Client: The target is a WD40 repeat from Mesangiospermae.

Target sequence: MLYHTARINCLAWSPDNTMIATGSLDTCVIIYEISKPPSSRITIKGAHLGGVYGLAFTDNCNVVSSGEDACVRLWRLSPQ

Starting nanobody: EVQLVESGGGLVQAGGSLRLSCVASGISIRGLPLAWYRQPPGNERDWVATIWRADLRYADSVKGRFTVSRDNAKNTLYLQMNSLEPEDTATYYCWDFDRHIWGQGTLVTVSS

In silico complex, binder last:
């Protein structure tokens, strides 16, 4: 499944406004490039046990997430 | 069943205004991240605007002319389009980031 199965709890924009990250209580983070079809999205399953509570881009290539599991994690995006 | 239904499109002269509606059924739009996209004839869908709580973002090509809003009581997302240009001609779709569903679209034609 490439979609959230629980309601989106948090959302962040990349600094250049080309990407959106969404986080859900389904434990997943999904990252979209808004100029591309939804099929090009990146899905991070199990990003936080218990669910994702917060998201932020630190730059256009890195997303930080926080969640119920009391963890903060960095996700490096590598478009090419 | 969850559905999004767009309406309010039509033929308008350049410089005119239209307000599009996207009525949701089977789901409450309260607190959902929602967006408008458009598909010009013969082209791919382009992002127009996104609303997430109080955060409103717009494509550069529509900034200052279009306003996205929602009415939770009517379960409806709106796009107010002012100062329309022929380049705004497209089928407009609403998009639900939560369930990844599109509406059927509403056609806007802007004549010069």

Consultant: Every structure and binding change here is a computational prediction, not an observation.

Client: The first trial is L32Y/W52R/R57K, numbering sequentially along each chain. Binder L32 grazes target R7, W52 covers target I8 through L11, and R57 lies against target W13 while hydrogen-bonding to N17. Does the binder attach better afterward?

Consultant: No, it is predicted to attach far less well. No reliable pose emerges, but replacing a broad aromatic ring with charged arginine may spoil the packing.

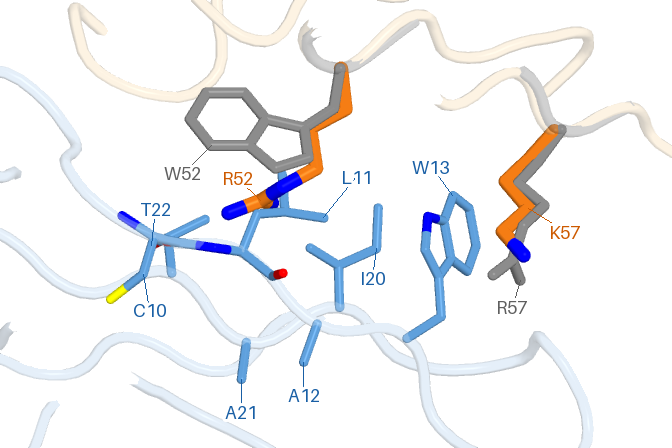
W52R/R57K overlaid on the earlier pose near target C10, L11 and W13, with old side chains gray, new ones orange and target residues blue. These views use one predicted model apiece and draw its polar contacts as dashes; some don't hold up in repeat predictions, and the text doesn't count them.

Client: Binder T50 rests on target W13, while G31 and D55 brush target R7 and W13, respectively. Is G31Q/T50R/D55I tighter or looser than the incumbent, our best design so far?

Consultant: Much looser in the prediction, with no dependable placement. Arginine may be too long for threonine's spot, though no swap is tested alone.

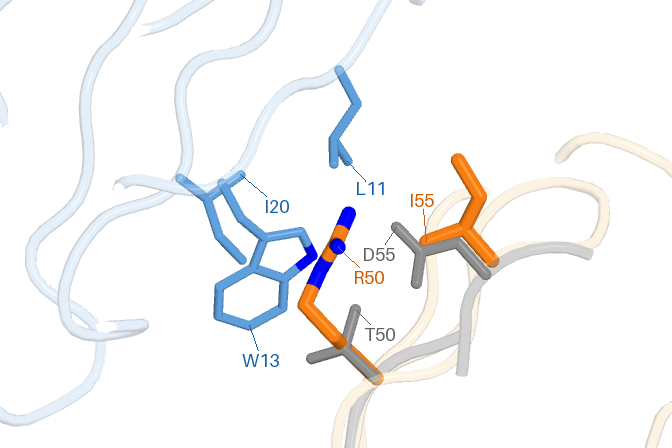
T50R/D55I overlaid on the earlier pose near target L11 and W13.

Client: W52T/R53H/F97W changes W52's packing, R53's hydrogen bond to the target N9 backbone, and F97's contact with target I20 and Y32. How does it compare?

Consultant: Predicted binding is far worse, and the geometry is uncertain. Small threonine probably cannot cover the surface that tryptophan does.

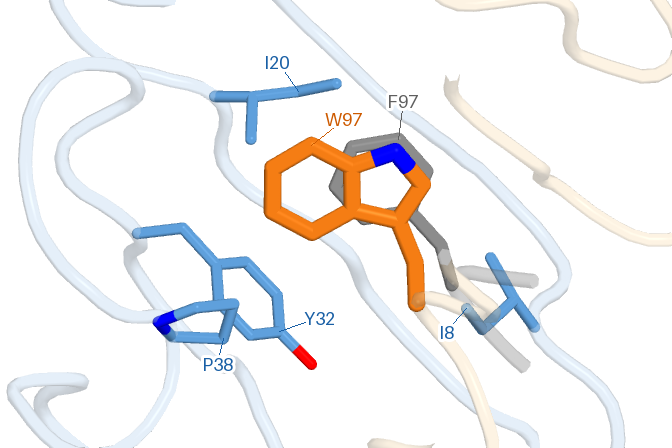
F97W beside target I20 and Y32.

Client: Binder P33 sits against target I8 and L11. Before I order G31L/P33Y/R57K, does it hurt binding?

Consultant: Yes, modelled binding suffers badly, and no convincing complex forms. Tyrosine might crowd proline's niche, or lysine might replace R57 poorly on target W13.

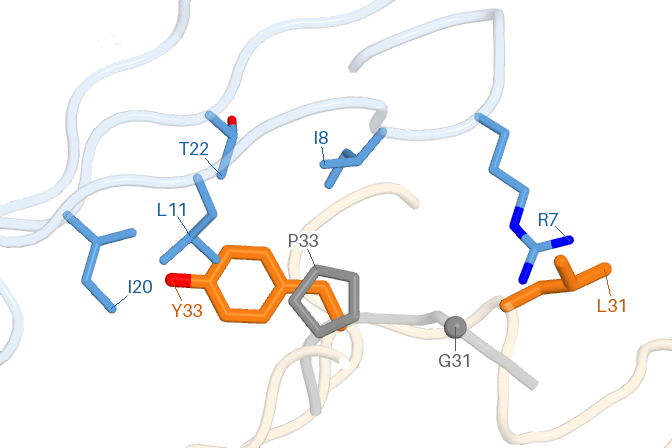
G31L/P33Y overlaid on the earlier pose near target R7, I8 and L11.

Client: Binder D98 touches target I8 and hydrogen-bonds to its backbone. Tell me plainly whether L32F/R57L/D98E helps or harms.

Consultant: It harms predicted binding greatly. The pose is unresolved, but glutamate may overreach that backbone, and leucine's side chain cannot keep R57's hydrogen bond.

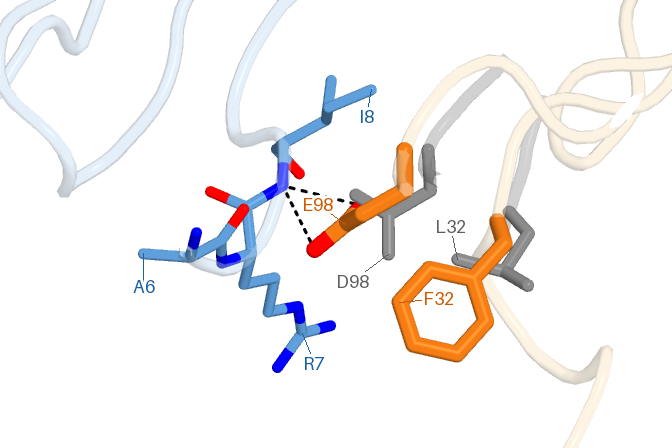
L32F/D98E beside target A6, R7 and I8.

Client: W52Y/R57G/R99L replaces W52 and R57 again, plus R99, which skims target Y3. Does this attach better?

Consultant: No, computed attachment is much poorer, with no trustworthy pose. Glycine leaves no side chain for target W13 or N17, a plausible cost.

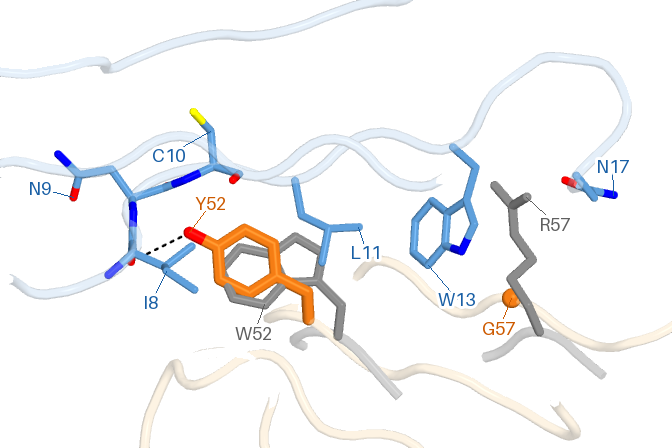
W52Y/R57G beside target L11, W13 and N17.

Client: Binder H100 contacts target R41 and hydrogen-bonds to target Y32. Is W52Q/R57Y/H100F tighter or looser?

Consultant: Far looser, by prediction, so the starting design remains the incumbent. No clear pose explains it, though phenylalanine lacks histidine's hydrogen-bonding atoms and glutamine lacks tryptophan's flat face.

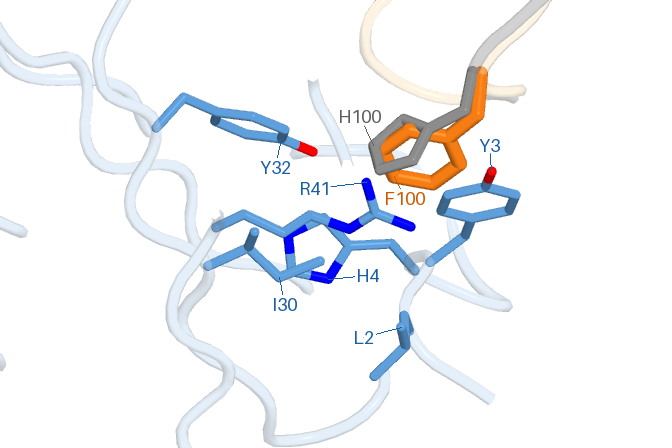
H100F overlaid on the earlier pose near target Y32 and R41.

Client: In I29L/P33A/H100D, the old I29 has no stable contact, P33 meets target I8 and L11, and H100 meets target Y32 and R41. How does it compare?

Consultant: It is predicted to bind better and becomes the incumbent. D100 forms a salt bridge with target R41, which may outweigh A33's fainter contact. Binder W95, F97 and D98 also gain packing against target Y32, I8 and R7, respectively.

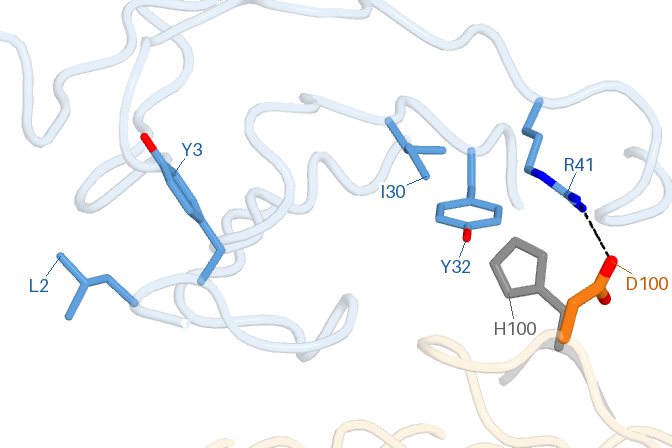
H100D beside target Y32 and R41.

Client: Binder S28 has no lasting contact, A33 hardly reaches target I8 and L11, and F97 touches target I8, I20 and Y32. Would ordering S28T/A33P/F97Y hurt binding?

Consultant: No, it helps predicted binding greatly, and all these swaps carry forward. P33 regains its packing, Y97 lies on target I20 and Y32, and T28 stays free. Binder L32 and D98 pick up target A6, and R99 hydrogen-bonds to the target T5 backbone. The loops may be better seated, but no single swap can take credit.

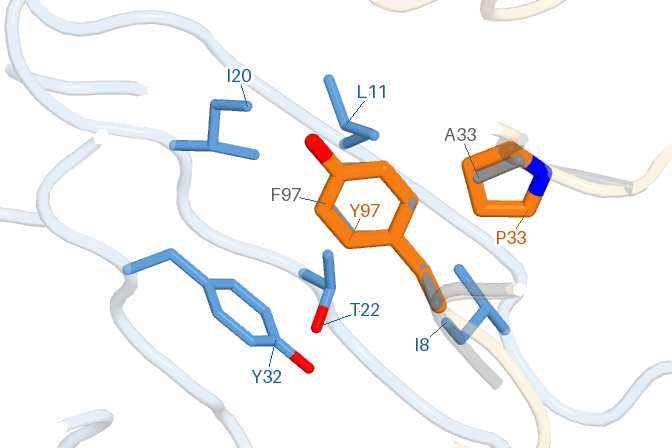
A33P/F97Y beside target I8, L11, I20 and Y32.

Client: Binder R30 now lacks a steady partner, W52 covers target N9 through L11, and R99 contacts target H4, T5 and the similarly charged R7. Does R30E/W52F/R99N help or harm?

Consultant: It harms modelled binding severely. F52 touches target I8, C10 and L11 but misses N9, N99 moves to target M1 and L2, and E30 stays unengaged. The smaller ring at 52 may pack less fully.

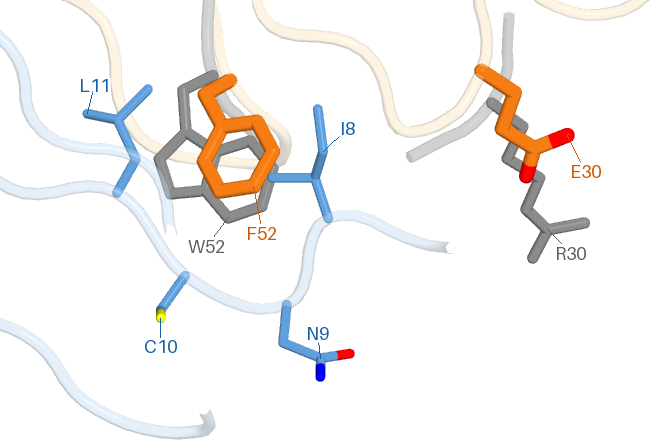
R30E/W52F with target I8 through L11.

Client: R30E/W52F/D100H repeats the swaps at 30 and 52 and replaces D100, the salt-bridge partner of target R41. Does it attach better?

Consultant: No, far less well, according to the prediction. H100 hydrogen-bonds to target Y32 and R41, but F52 covers only target C10 and L11, and R99 loses its bond to target T5. W52F is a suspect, though R30E accompanies it again.

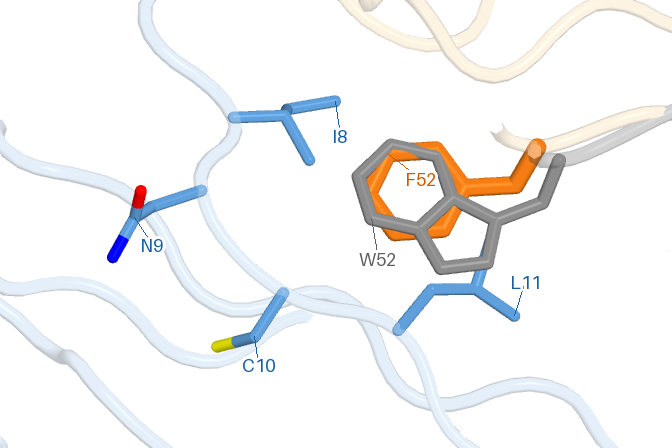
W52F beside target I8 through L11.

Client: Binder L32 leans on target A6, R57 on target W13, and Y97 on target I20 and Y32. Is L32D/R57K/Y97D tighter or looser?

Consultant: Much looser as computed, without a credible pose. Carboxylates are costly to pull out of water, so they probably suit these largely nonpolar patches poorly.

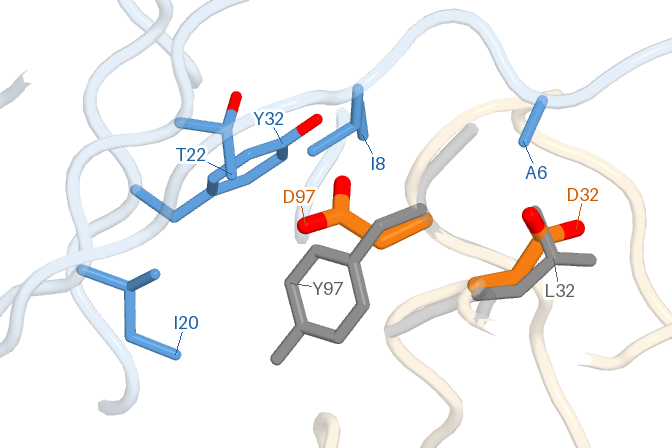
L32D/Y97D overlaid on the earlier pose near target A6, I20 and Y32.

Client: Binder D98 hydrogen-bonds to the backbone of target R7 and I8, R99 to that of target T5, and D55 brushes target W13. How does D55G/D98Y/R99K compare?

Consultant: It is expected to bind far worse. Y98 lies along target H4 through A6 without those bonds, K99 only grazes target Y3, and G55 makes no stable contact. Aspartate can accept hydrogen bonds from backbone amides, and ring packing seems a poor substitute.

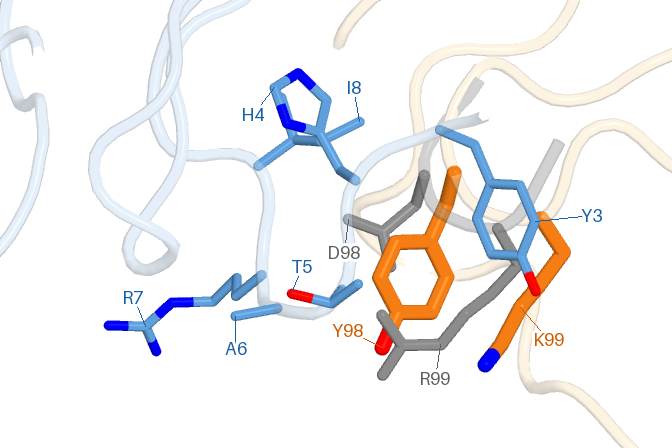
D98Y/R99K beside target Y3 through I8.

Client: I27M/D55T/R99Y replaces D55 along with I27 and R99, which both touch target H4. Before it goes on order, does it hurt?

Consultant: Yes, predicted binding drops sharply. Neither M27 nor Y99 holds a contact, and T55 merely skims target W13. Losing the grip around target H4 may be responsible.

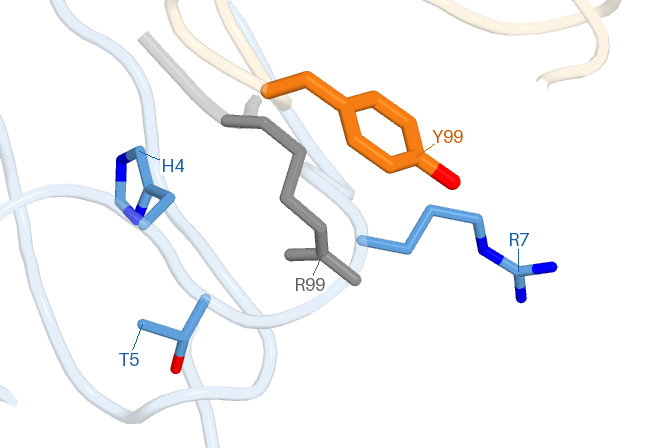
R99Y with target H4, T5 and R7.

Client: W52F/Y97F/R99N alters the contacts with target N9 through L11, I20 and Y32, and H4, T5 and R7. Plainly, does it help or harm?

Consultant: It harms computed binding considerably. Both new rings keep the old partners, but the binder shifts and loses packing on target A6 and P38. Local contacts explain little here, although every variant carrying W52F has fared badly.

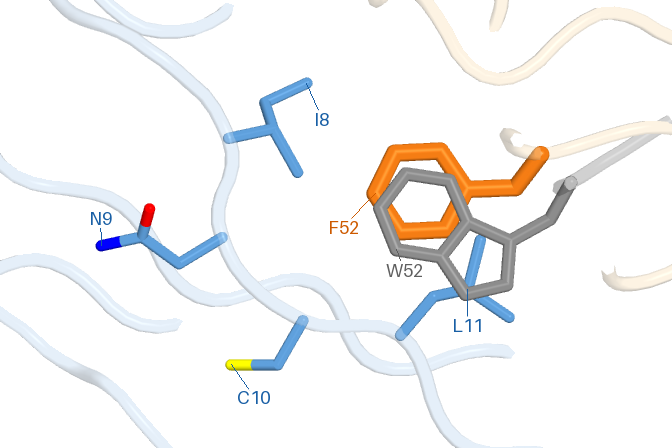
W52F beside target I8 through L11.

Client: Binder T28 is unengaged, P33 fits against target I8 and L11, and D55 grazes target W13. Does T28D/P33V/D55E attach better?

Consultant: No, predicted attachment is far weaker. V33 keeps proline's partners, D28 stays free and E55 brushes target L11, but the binder moves, shedding contacts with target A6 and P38. Proline's rigidity may matter for loop shape.

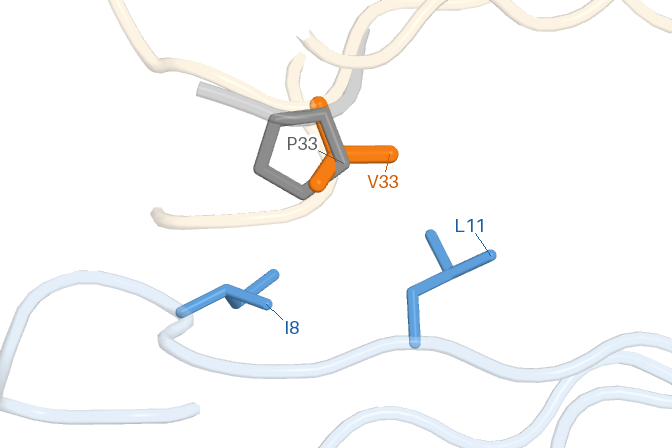
P33V beside target I8 and L11.

Client: Binder L29 has no regular partner, R99 contacts target H4, T5 and R7, and D100 pairs with target R41. Is L29I/R99N/D100H tighter or looser?

Consultant: Tighter in the prediction, making it the incumbent. I29 and N99 hold no contacts, H100 hydrogen-bonds to target Y32 and R41, and T28 gains packing on target T5. Removing a positive charge near target R7 may repay the lost contacts. R99N and D100H earlier lost alongside W52F, which adds suspicion to that swap.

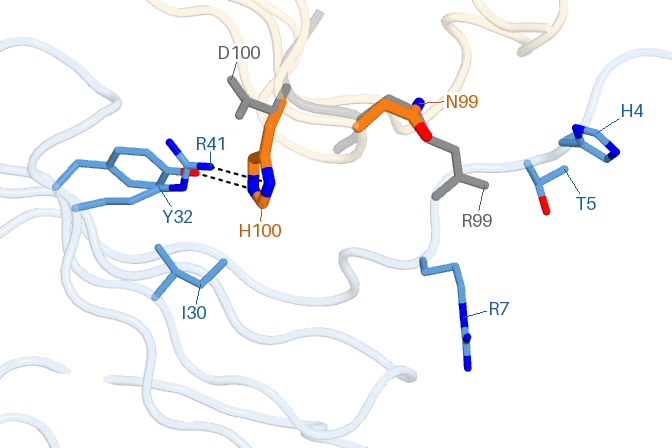
R99N/D100H with target R7, Y32 and R41.

Client: P33L/Y97F/D98Y changes the proline on target I8 and L11, the ring on target I20 and Y32, and the aspartate holding the target backbone. How does it compare?

Consultant: Modelled binding is much worse. In a shifted pose, L33 meets target L11 and I20, F97 meets target Y32 and I34, and Y98 scarcely reaches target Y3 and I8. Losing D98's backbone bonds is again a likely contributor.

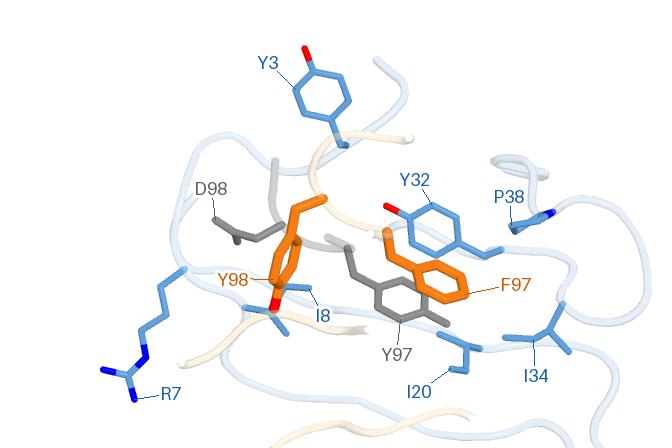
Y97F/D98Y with target I8, I20, Y32 and I34.

Client: Binder G26 shares a backbone hydrogen bond with target H4, L32 touches target A6, and P33 touches target I8 and L11. If I order G26F/L32S/P33W, does binding suffer?

Consultant: Yes, heavily, by prediction. W33 spreads onto target I20, T22 and Y32, and S32 hydrogen-bonds to target R7. However, the binder is displaced, and its positions 26 and 28 lose their backbone bonds to target H4. The added bulk may gain local contact at the expense of overall fit.

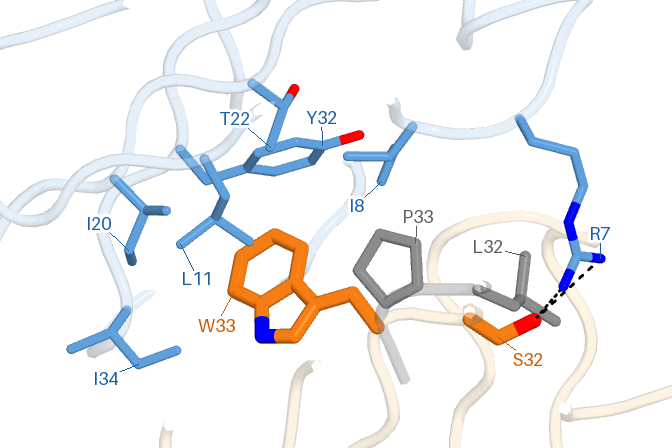
L32S/P33W beside target R7, I8, L11 and I20.

Client: Which design is best overall?

Consultant: The incumbent from the L29I/R99N/D100H trial. It differs from the start by S28T/F97Y/R99N and is predicted to bind far better, with a confidently modelled interface.

Its sequence: EVQLVESGGGLVQAGGSLRLSCVASGITIRGLPLAWYRQPPGNERDWVATIWRADLRYADSVKGRFTVSRDNAKNTLYLQMNSLEPEDTATYYCWDYDNHIWGQGTLVTVSS

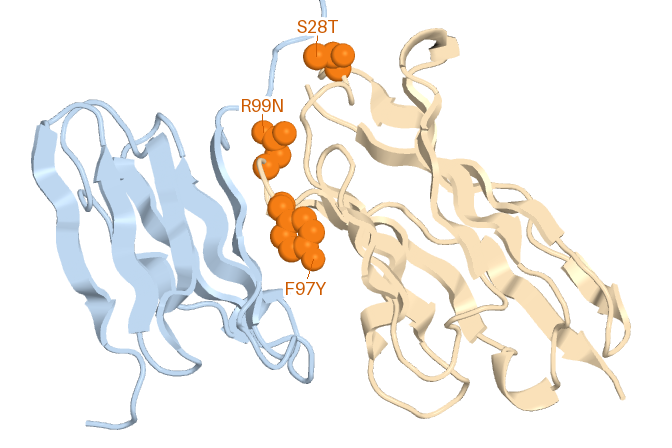
The final complex, with the target pale blue, the binder pale orange and side chains that differ from the start as orange spheres.

Client: What does this target want from a binder?

Consultant: The predictions favor aromatic packing combined with hydrogen bonds to the target backbone, though grouped swaps make each preference an inference. Packing comes from broad W52 over target I8 through L11, compact P33 against target I8 and L11, Y97 on target I20 and Y32, and nonpolar L32 on target A6. Binder W47, T50 and R57 gather around target W13.

For hydrogen bonds, they favor short, acidic D98 at the backbone of target R7 and I8, R53 at that of target N9, and the backbones of G26 and T28 paired with target H4. Binder position 100 suits histidine or aspartate facing target R41, while neutral asparagine at 99 avoids a like charge near target R7.

They argue against replacing W52, R57 or D98, enlarging P33, or putting charge on the nonpolar contacts. Extra contacts do not improve predicted binding here when the binder shifts to make them.